Antibody Fv variants against the type VI secretion tube protein Hcp

The starting design is a 232-residue antibody Fv whose position on its target, the bacterial type VI secretion system tube protein Hcp, cannot be predicted with confidence. All structures described here, and every gain, loss or lack of change in binding, are computed estimates rather than measurements.

Target sequence: MAVDMFLQIEGIAGDSTDSKHAKWIEILSYTHSIVQSSGGAASAQGTHAGGRADFSDFSLVKRLDSSSPTLIKFVCDAKPIPTITFELCRAMGEKTCFMKYILVDSIISSYRPSGHSQGEDMVPLEELSFRFGDIKFEYTPTDPRSGGKSGPAIKSGWSTIENKPL

Starting design: VH: EVQLVQSGAEVKKPGESLKISCKGSGYTQTDFTIAWVRQMPGKGLEWMGMIYTASSVTRYSPSFQGQVTISADKSITTAYLQWSSLKASDTAMYYCARMGQGLIFTFDYWGQGTLVTVSS VL: DIVMTQTPLSSPVTLGQPASISCRSSQSLDDNFDQYYISWLQQRPGQPPRLLIYKISNRYSGVPDRFSGSGAGTDFTLKISRVEAEDVGVYYCMQKNYDSLTFGGGTKVEIK

Modelled complex:
Amino acid sequence: MAVDMFLQIEGIAGDSTDSKHAKWIEILSYTHSIVQSSGGAASAQGTHAGGRADFSDFSLVKRLDSSSPTLIKFVCDAKPIPTITFELCRAMGEKTCFMKYILVDSIISSYRPSGHSQGEDMVPLEELSFRFGDIKFEYTPTDPRSGGKSGPAIKSGWSTIENKPL
Amino acid sequence: EVQLVQSGAEVKKPGESLKISCKGSGYTQTDFTIAWVRQMPGKGLEWMGMIYTASSVTRYSPSFQGQVTISADKSITTAYLQWSSLKASDTAMYYCARMGQGLIFTFDYWGQGTLVTVSS
Amino acid sequence: DIVMTQTPLSSPVTLGQPASISCRSSQSLDDNFDQYYISWLQQRPGQPPRLLIYKISNRYSGVPDRFSGSGAGTDFTLKISRVEAEDVGVYYCMQKNYDSLTFGGGTKVEIK
């Protein structure tokens, strides 16, 4: 099932023409990890007592677009961004956005442009990463046949600064 | 240390154009975000729109879309609010406000206001 | 769009007594999407607005500790623990999202 991905950064416009995401930034892929450390060799001093969750920066791949010059400036300035919203939507059917990430009190931690002279009509790709204070998740169950909502949204969140649930 | 100084009071006739200004000082960065807010005589606050100079993005309240133009000149840290043809109903106090630095994420500095009077 | 409704419209208070101002949103703001920032502004007579409280409960620099903010979901409150003569004015709640601002209708605090 095909998935469309859209990113919104407060005060920045991209090139999306999607009817529900006009001027959002179109995203090709993402990666993020959350790891609970429990101690390796040092665990001989204790049991599996609660450690600290380790959050990677939130990383995205996008095409070069209207947002790119401003994103570069924000990296250079380490500009604080109040809210970043990333949505994963069904590409067909009712096009329900089944997953939403909200990054709060964030900075752009890296910008990695790349290009290749061999491809025809290809727009360069860029990797963009965010370091965030809080992260929020919302999953909306969908019917795989219709792409429509099949249940209520399920929500969770974490503050990396305070190391506690939101 | 941050200050927003607005241009002086204006007395105009219906149909005239007007451009008022909001000059900031004490900024540590060249980019800024400014909102414009209307307060009609004896009434509350109404958001008109805002401008993000870092990206040149402008947002307007639906009530003011097409009624005014918001712009900025980063080189002199100044934002503008502009009418092409004033109406008597434009008589009001107009404030500018700057979005806070750091983790505030709301408008912490406000200009002194510009009184605009539109009458025959 | 979010509508912010303030009550009361007018709050006459005896000096030294508490005042409480309510702001209610037309939609819940506590669904784990912290995109809405609730702030409180004070406008003294003849003056521009000034920021009192941001992010629901954080006092802005220079704001006396008799001002406090609280709330969740649809209901937000500004409290003045002991009203002083200088607190006379109109108080506004303000809701911000990623591309817009919404003000409450205002609450006039006055000394009776």

Binder residues are marked HC (heavy chain) or LC (light chain), and unmarked residues belong to Hcp. Numbering is sequential along each chain shown. Each variant is made from and compared with the working design, the best so far.

1. The HC D31R variant is predicted to bind less strongly than the working design. The edit reverses a charge in CDR-H1, but neither design has a reliable placement on Hcp, so contacts cannot explain the loss.

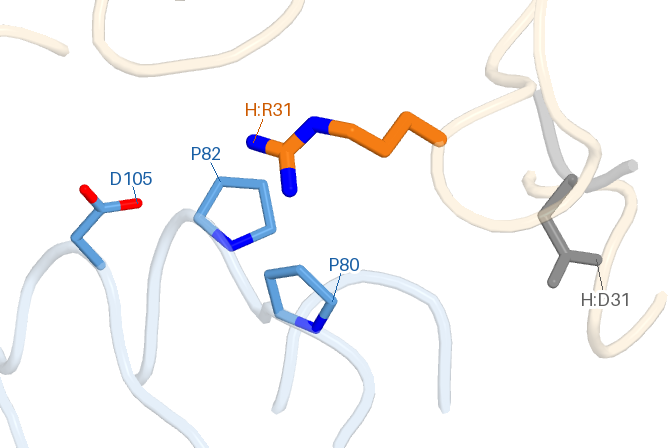
HC D31R with Hcp P80, P82 and D105, the old binder laid onto the new pose (old side chain gray, new one orange, target residues blue). Throughout, dashed lines are the polar contacts of just the one model drawn; the description keeps to bonds found in a majority of the models.

2. The HC D31F + HC I104R variant may well bind less tightly than the working design, by the computed estimate. It puts an aromatic ring in CDR-H1 and a positive charge in CDR-H3. The pose remains uncertain, and the two effects cannot be separated.

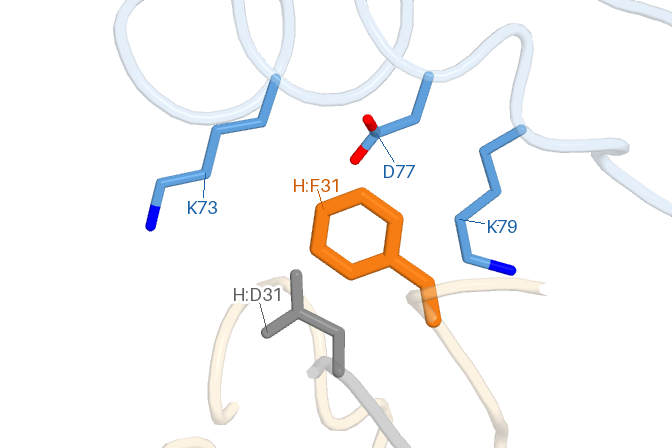
HC D31F with Hcp K73, D77 and K79.

3. For the HC V57F variant, the predicted strength of binding shrinks. A small branched side chain in CDR-H2 becomes a bulky ring, with no dependable pose to show what either touches.

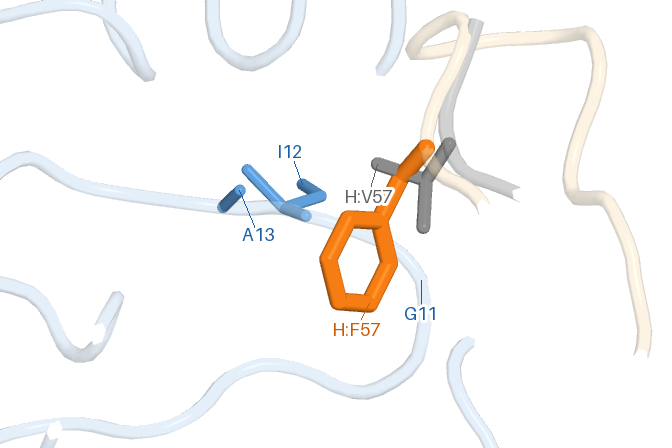
HC V57F with Hcp G11, I12 and A13.

4. Consider LC Y98V, which greatly improves predicted binding and is carried forward. The Fv now takes a defined position, with the CDR-L3 valine against Q8 and E10. A compact side chain plausibly fits this junction of strand and loop where tyrosine is too large.

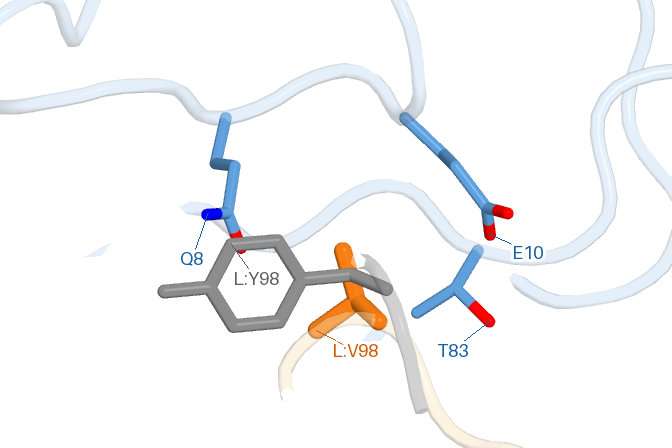
LC Y98V with Hcp Q8, E10 and T83.

5. Should LC F33Y be adopted, Hcp is expected to be held more weakly. The CDR-L1 phenylalanine lies across the strand residues K100, I102, K136, F137, E138 and K155, whereas tyrosine meets I102, V104 and K136. The added hydroxyl may be hard to bury, displacing the ring from its broad seat. Phenylalanine stays.

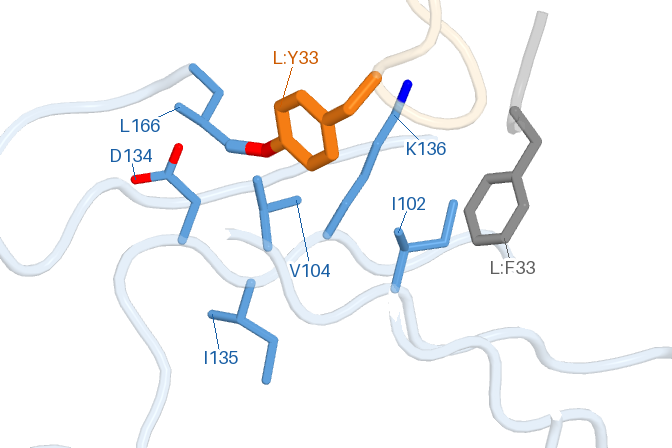
LC F33Y with Hcp residues including I102, V104 and K136, the old binder laid onto the new pose.

6. With HC Y52F + LC Y37L, predicted binding suffers. HC F52 still rests on E10 and G11 but lacks the hydroxyl that hydrogen-bonds to E10. LC L37 makes no lasting contact, giving up the tyrosine's packing against P82 and its hydrogen bonds to the P82 backbone and D105. LC F33 also leaves E138. Either edit could be responsible, and both tyrosines stay.

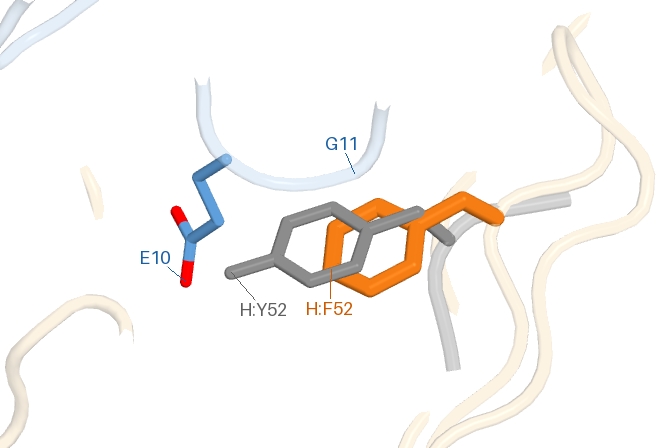
HC Y52F with Hcp E10 and G11.

7. The LC D99Y variant is modelled as binding far less strongly than the working design. The CDR-L3 aspartate only grazes Q8, yet with tyrosine the Fv has no reliable placement. So slight a contact does not explain the loss, though this loop may have little room for a large ring.

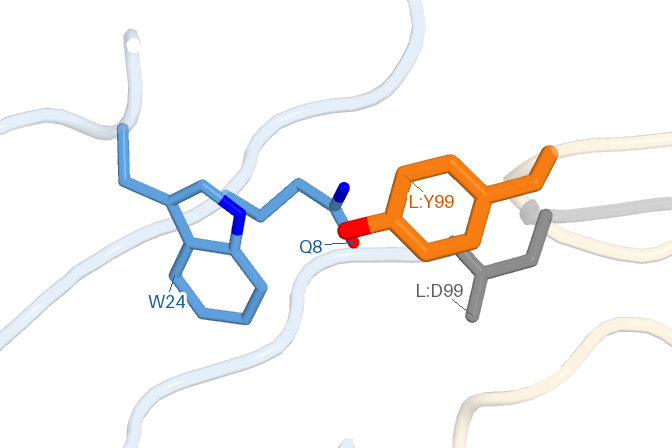
LC D99Y with Hcp Q8 and W24, the variant laid onto the earlier design's pose.

8. Taken alone, HC F105M is predicted to make binding far weaker. The CDR-H3 phenylalanine covers the loop residues P80, I81, P82 and D105, and with methionine the pose becomes uncertain. Aromatic rings stack well against proline, a fit that a flexible hydrophobic chain probably cannot reproduce.

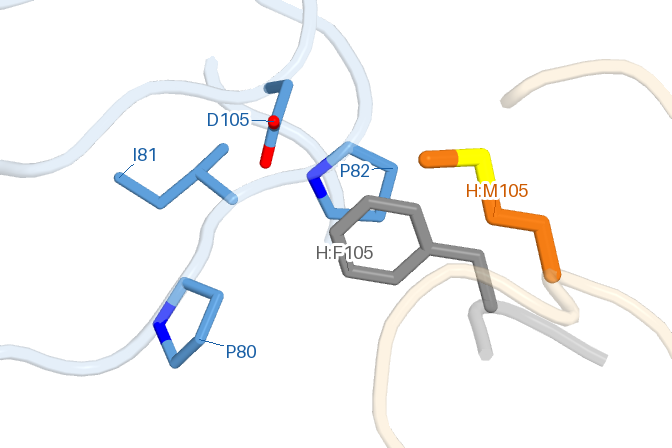
HC F105M with Hcp P80, I81, P82 and D105.

9. For HC L103Q + LC Y37R, the computed strength of binding falls. HC Q103 trades leucine's contact with P80 for packing and a hydrogen bond with D105, while LC R37 leaves P82 and D105 for a salt bridge with E10. The Fv shifts: LC V98 reaches T83, but the HC A54 backbone bond to T70, the LC F33 contact with E138 and the LC K55 salt bridge with D105 disappear. Neither edit can be blamed alone, and neither is kept.

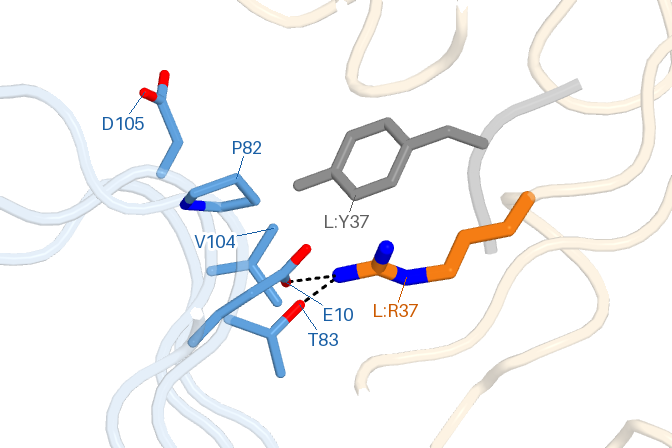
LC Y37R with Hcp E10, P82, T83, V104 and D105.

10. Consider HC D31E + HC Y52K, which greatly worsens predicted binding. In the working design, HC D31 forms a salt bridge with K73, and HC Y52 lies on E10 and G11 and hydrogen-bonds to E10. The variant cannot be placed with confidence. Since glutamate preserves the charge, losing the tyrosine seems the likelier cause, although the pair does not isolate it.

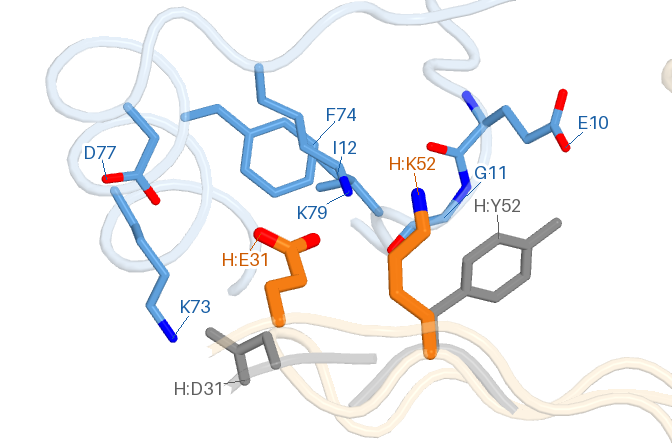
HC D31E + HC Y52K with Hcp residues including E10, G11 and K73, the variant laid onto the earlier design's pose.

11. Should HC L103R be adopted, Hcp is expected to be held more tightly. Arginine keeps leucine's contact with P80 and adds packing and a salbridge-forming charge at D105, probably because it combines a long aliphatic stem with a positive tip. New links join the HC A54 backbone to K73, LC D31 to K155 and LC N32 to K100. Meanwhile LC K55 loses its salt bridge with D105, and LC F33 leaves E138 and K155. The edit is carried forward.

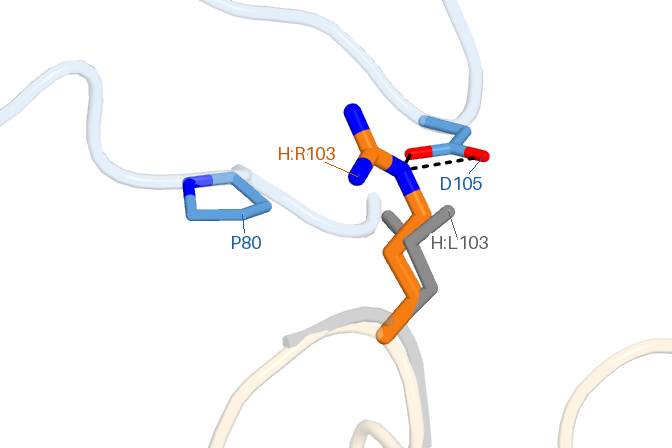
HC L103R with Hcp P80 and D105.

12. With LC D34I, predicted binding improves, and the edit joins the working design. The CDR-L1 aspartate has no stable partner on Hcp, isoleucine merely brushes I102, and the LC N32 hydrogen bond to K100 is lost. These contacts explain little, though removing an unpaired charge near a hydrophobic residue may help.

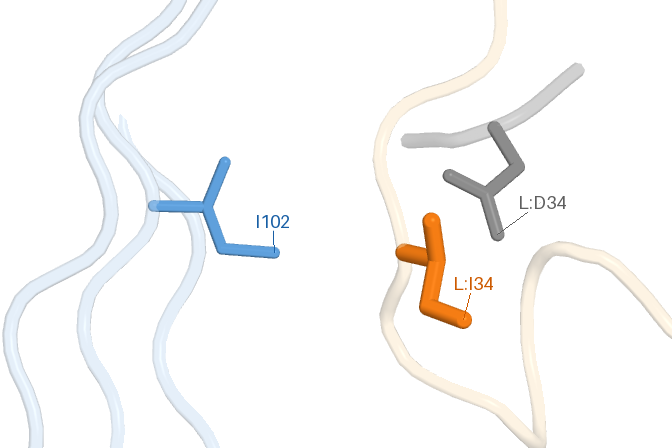
LC D34I with Hcp I102, the old binder laid onto the new pose.

13. The HC F105A variant is computed to bind far less strongly than the working design. Alanine reaches only P82, abandoning P80, I81 and D105, and HC R103 also comes away from P80. Together with the methionine result, this suggests that the site needs the ring's size and flat shape.

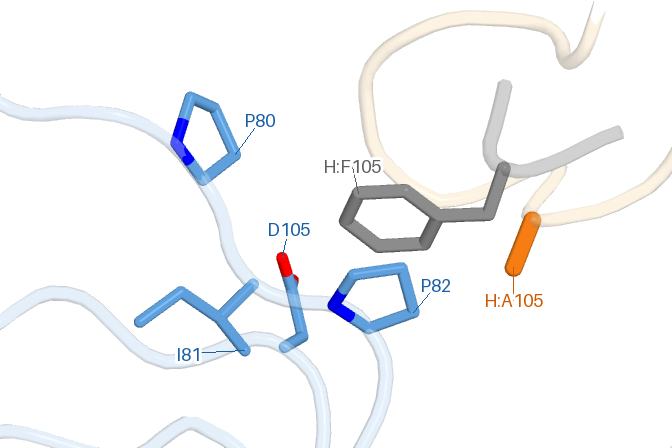
HC F105A with Hcp P80, I81, P82 and D105.

14. Taken together, HC S55G + HC Q101D may well tighten binding, by the computed estimate, and both are carried forward. HC S55 touches T70 and hydrogen-bonds to the G11 backbone; glycine instead bonds to G11 backbone to backbone, perhaps allowing a closer approach. HC D101 lightly touches K79 and P80, where glutamine has no lasting contact, and its charge may suit the lysine. HC R103 loses its packing against D105. How the gain divides between the edits is unresolved.

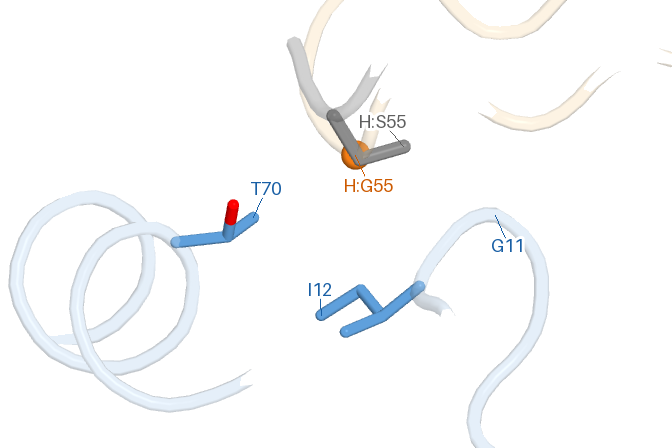
HC S55G with Hcp G11, I12 and T70.

15. For the HC D101I variant, the modelled strength of binding drops, so aspartate stays. Isoleucine makes no steady contact, which suggests that even a loosely placed acid near K79 is useful. The effect may also be indirect: HC G55 loses its bond to G11, and LC F33 leaves Y101 and F137, although contacts form between HC R103 and D105, LC D31 and K155, and LC V98 and T83.

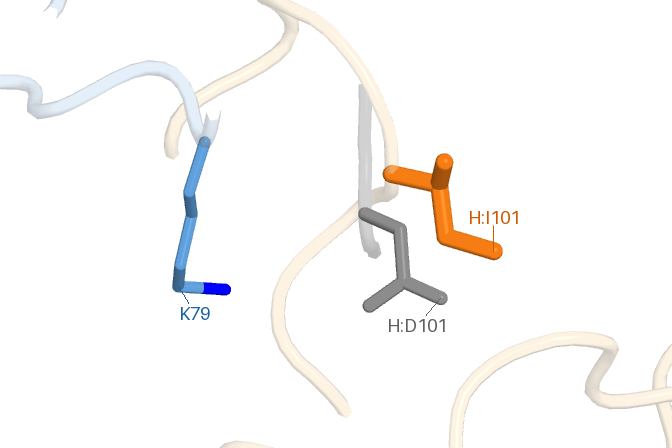
HC D101I with Hcp K79.

16. Consider HC D31Y, which leaves predicted binding about the same. The salt bridge with K73 gives way to a ring lying along K73, F74, D77 and K79, with a hydrogen bond to D77. These two ways of engaging the helix appear roughly equivalent, and the working design keeps aspartate.

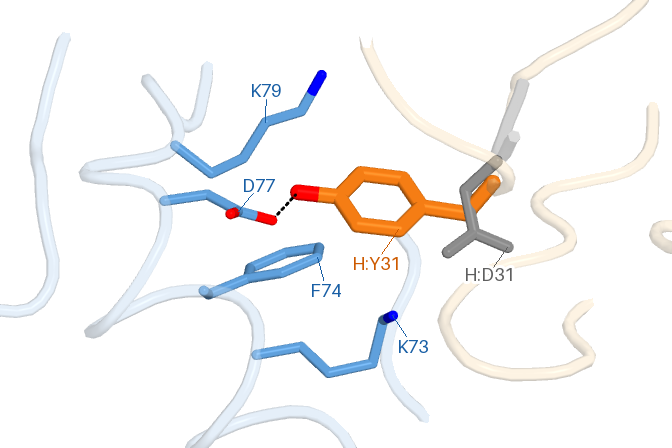
HC D31Y with Hcp K73, F74, D77 and K79.

17. Should HC G55I + LC Q35E be adopted, Hcp is expected to be held far more weakly. HC I55 presses against G11, I12, A13 and T70 but lacks glycine's backbone bond. HC A54 loses its bond to T70 and HC V57 leaves G11 and I12, while HC Q29 gains a hydrogen bond to K79. LC E35 stays on T83 and V104 and turns a hydrogen bond with K136 into a salt bridge. Crowding of CDR-H2 is a plausible cause, but neither edit is tested alone.

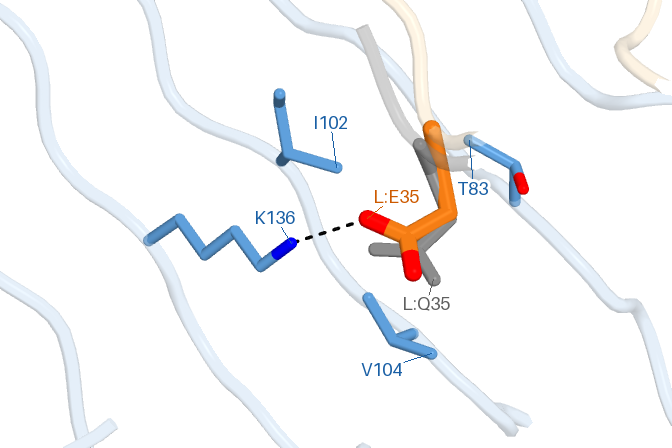
LC Q35E with Hcp T83, I102, V104 and K136.

The best design overall is variant 14, which carries HC S55G + HC Q101D + HC L103R + LC D34I + LC Y98V. It is predicted to bind far better than the starting design, and its modelled interface is confident.

Final design: VH: EVQLVQSGAEVKKPGESLKISCKGSGYTQTDFTIAWVRQMPGKGLEWMGMIYTAGSVTRYSPSFQGQVTISADKSITTAYLQWSSLKASDTAMYYCARMGDGRIFTFDYWGQGTLVTVSS VL: DIVMTQTPLSSPVTLGQPASISCRSSQSLDDNFIQYYISWLQQRPGQPPRLLIYKISNRYSGVPDRFSGSGAGTDFTLKISRVEAEDVGVYYCMQKNVDSLTFGGGTKVEIK

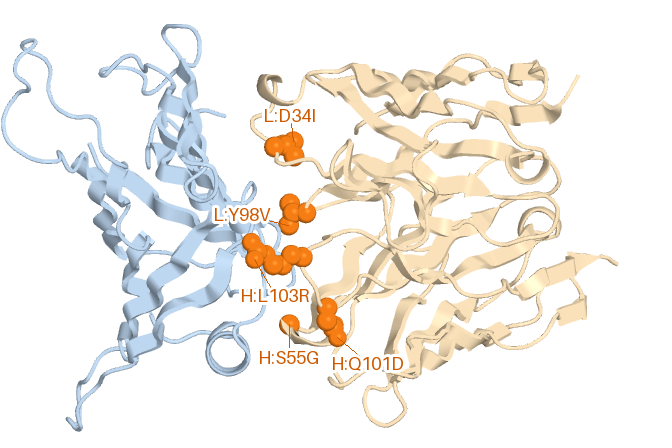
The final complex, with Hcp pale blue, the binder pale orange and side chains that differ from the start as orange spheres.

The predictions favor aromatic residues at the core of this interface. Phenylalanine suits HC 105, over P80 to P82, and LC 33, over the strands around I102 and K136. Tyrosines at HC 52 and LC 37 combine packing with hydrogen bonds at E10 and P82 respectively, though both are tested only in paired edits. Compact residues are favored along Q8 to A13: valine at LC 98 and HC 57 and, less certainly, glycine at HC 55. Around these, the predictions prefer arginine at HC 103 to pair with D105, aspartate at HC 101 near K79, isoleucine at LC 34, and either aspartate or tyrosine at HC 31. They disfavor replacing the HC 105 ring, adding a hydroxyl at LC 33, placing tyrosine at LC 98 or LC 99, and adding bulk where CDR-H2 meets the G11 loop.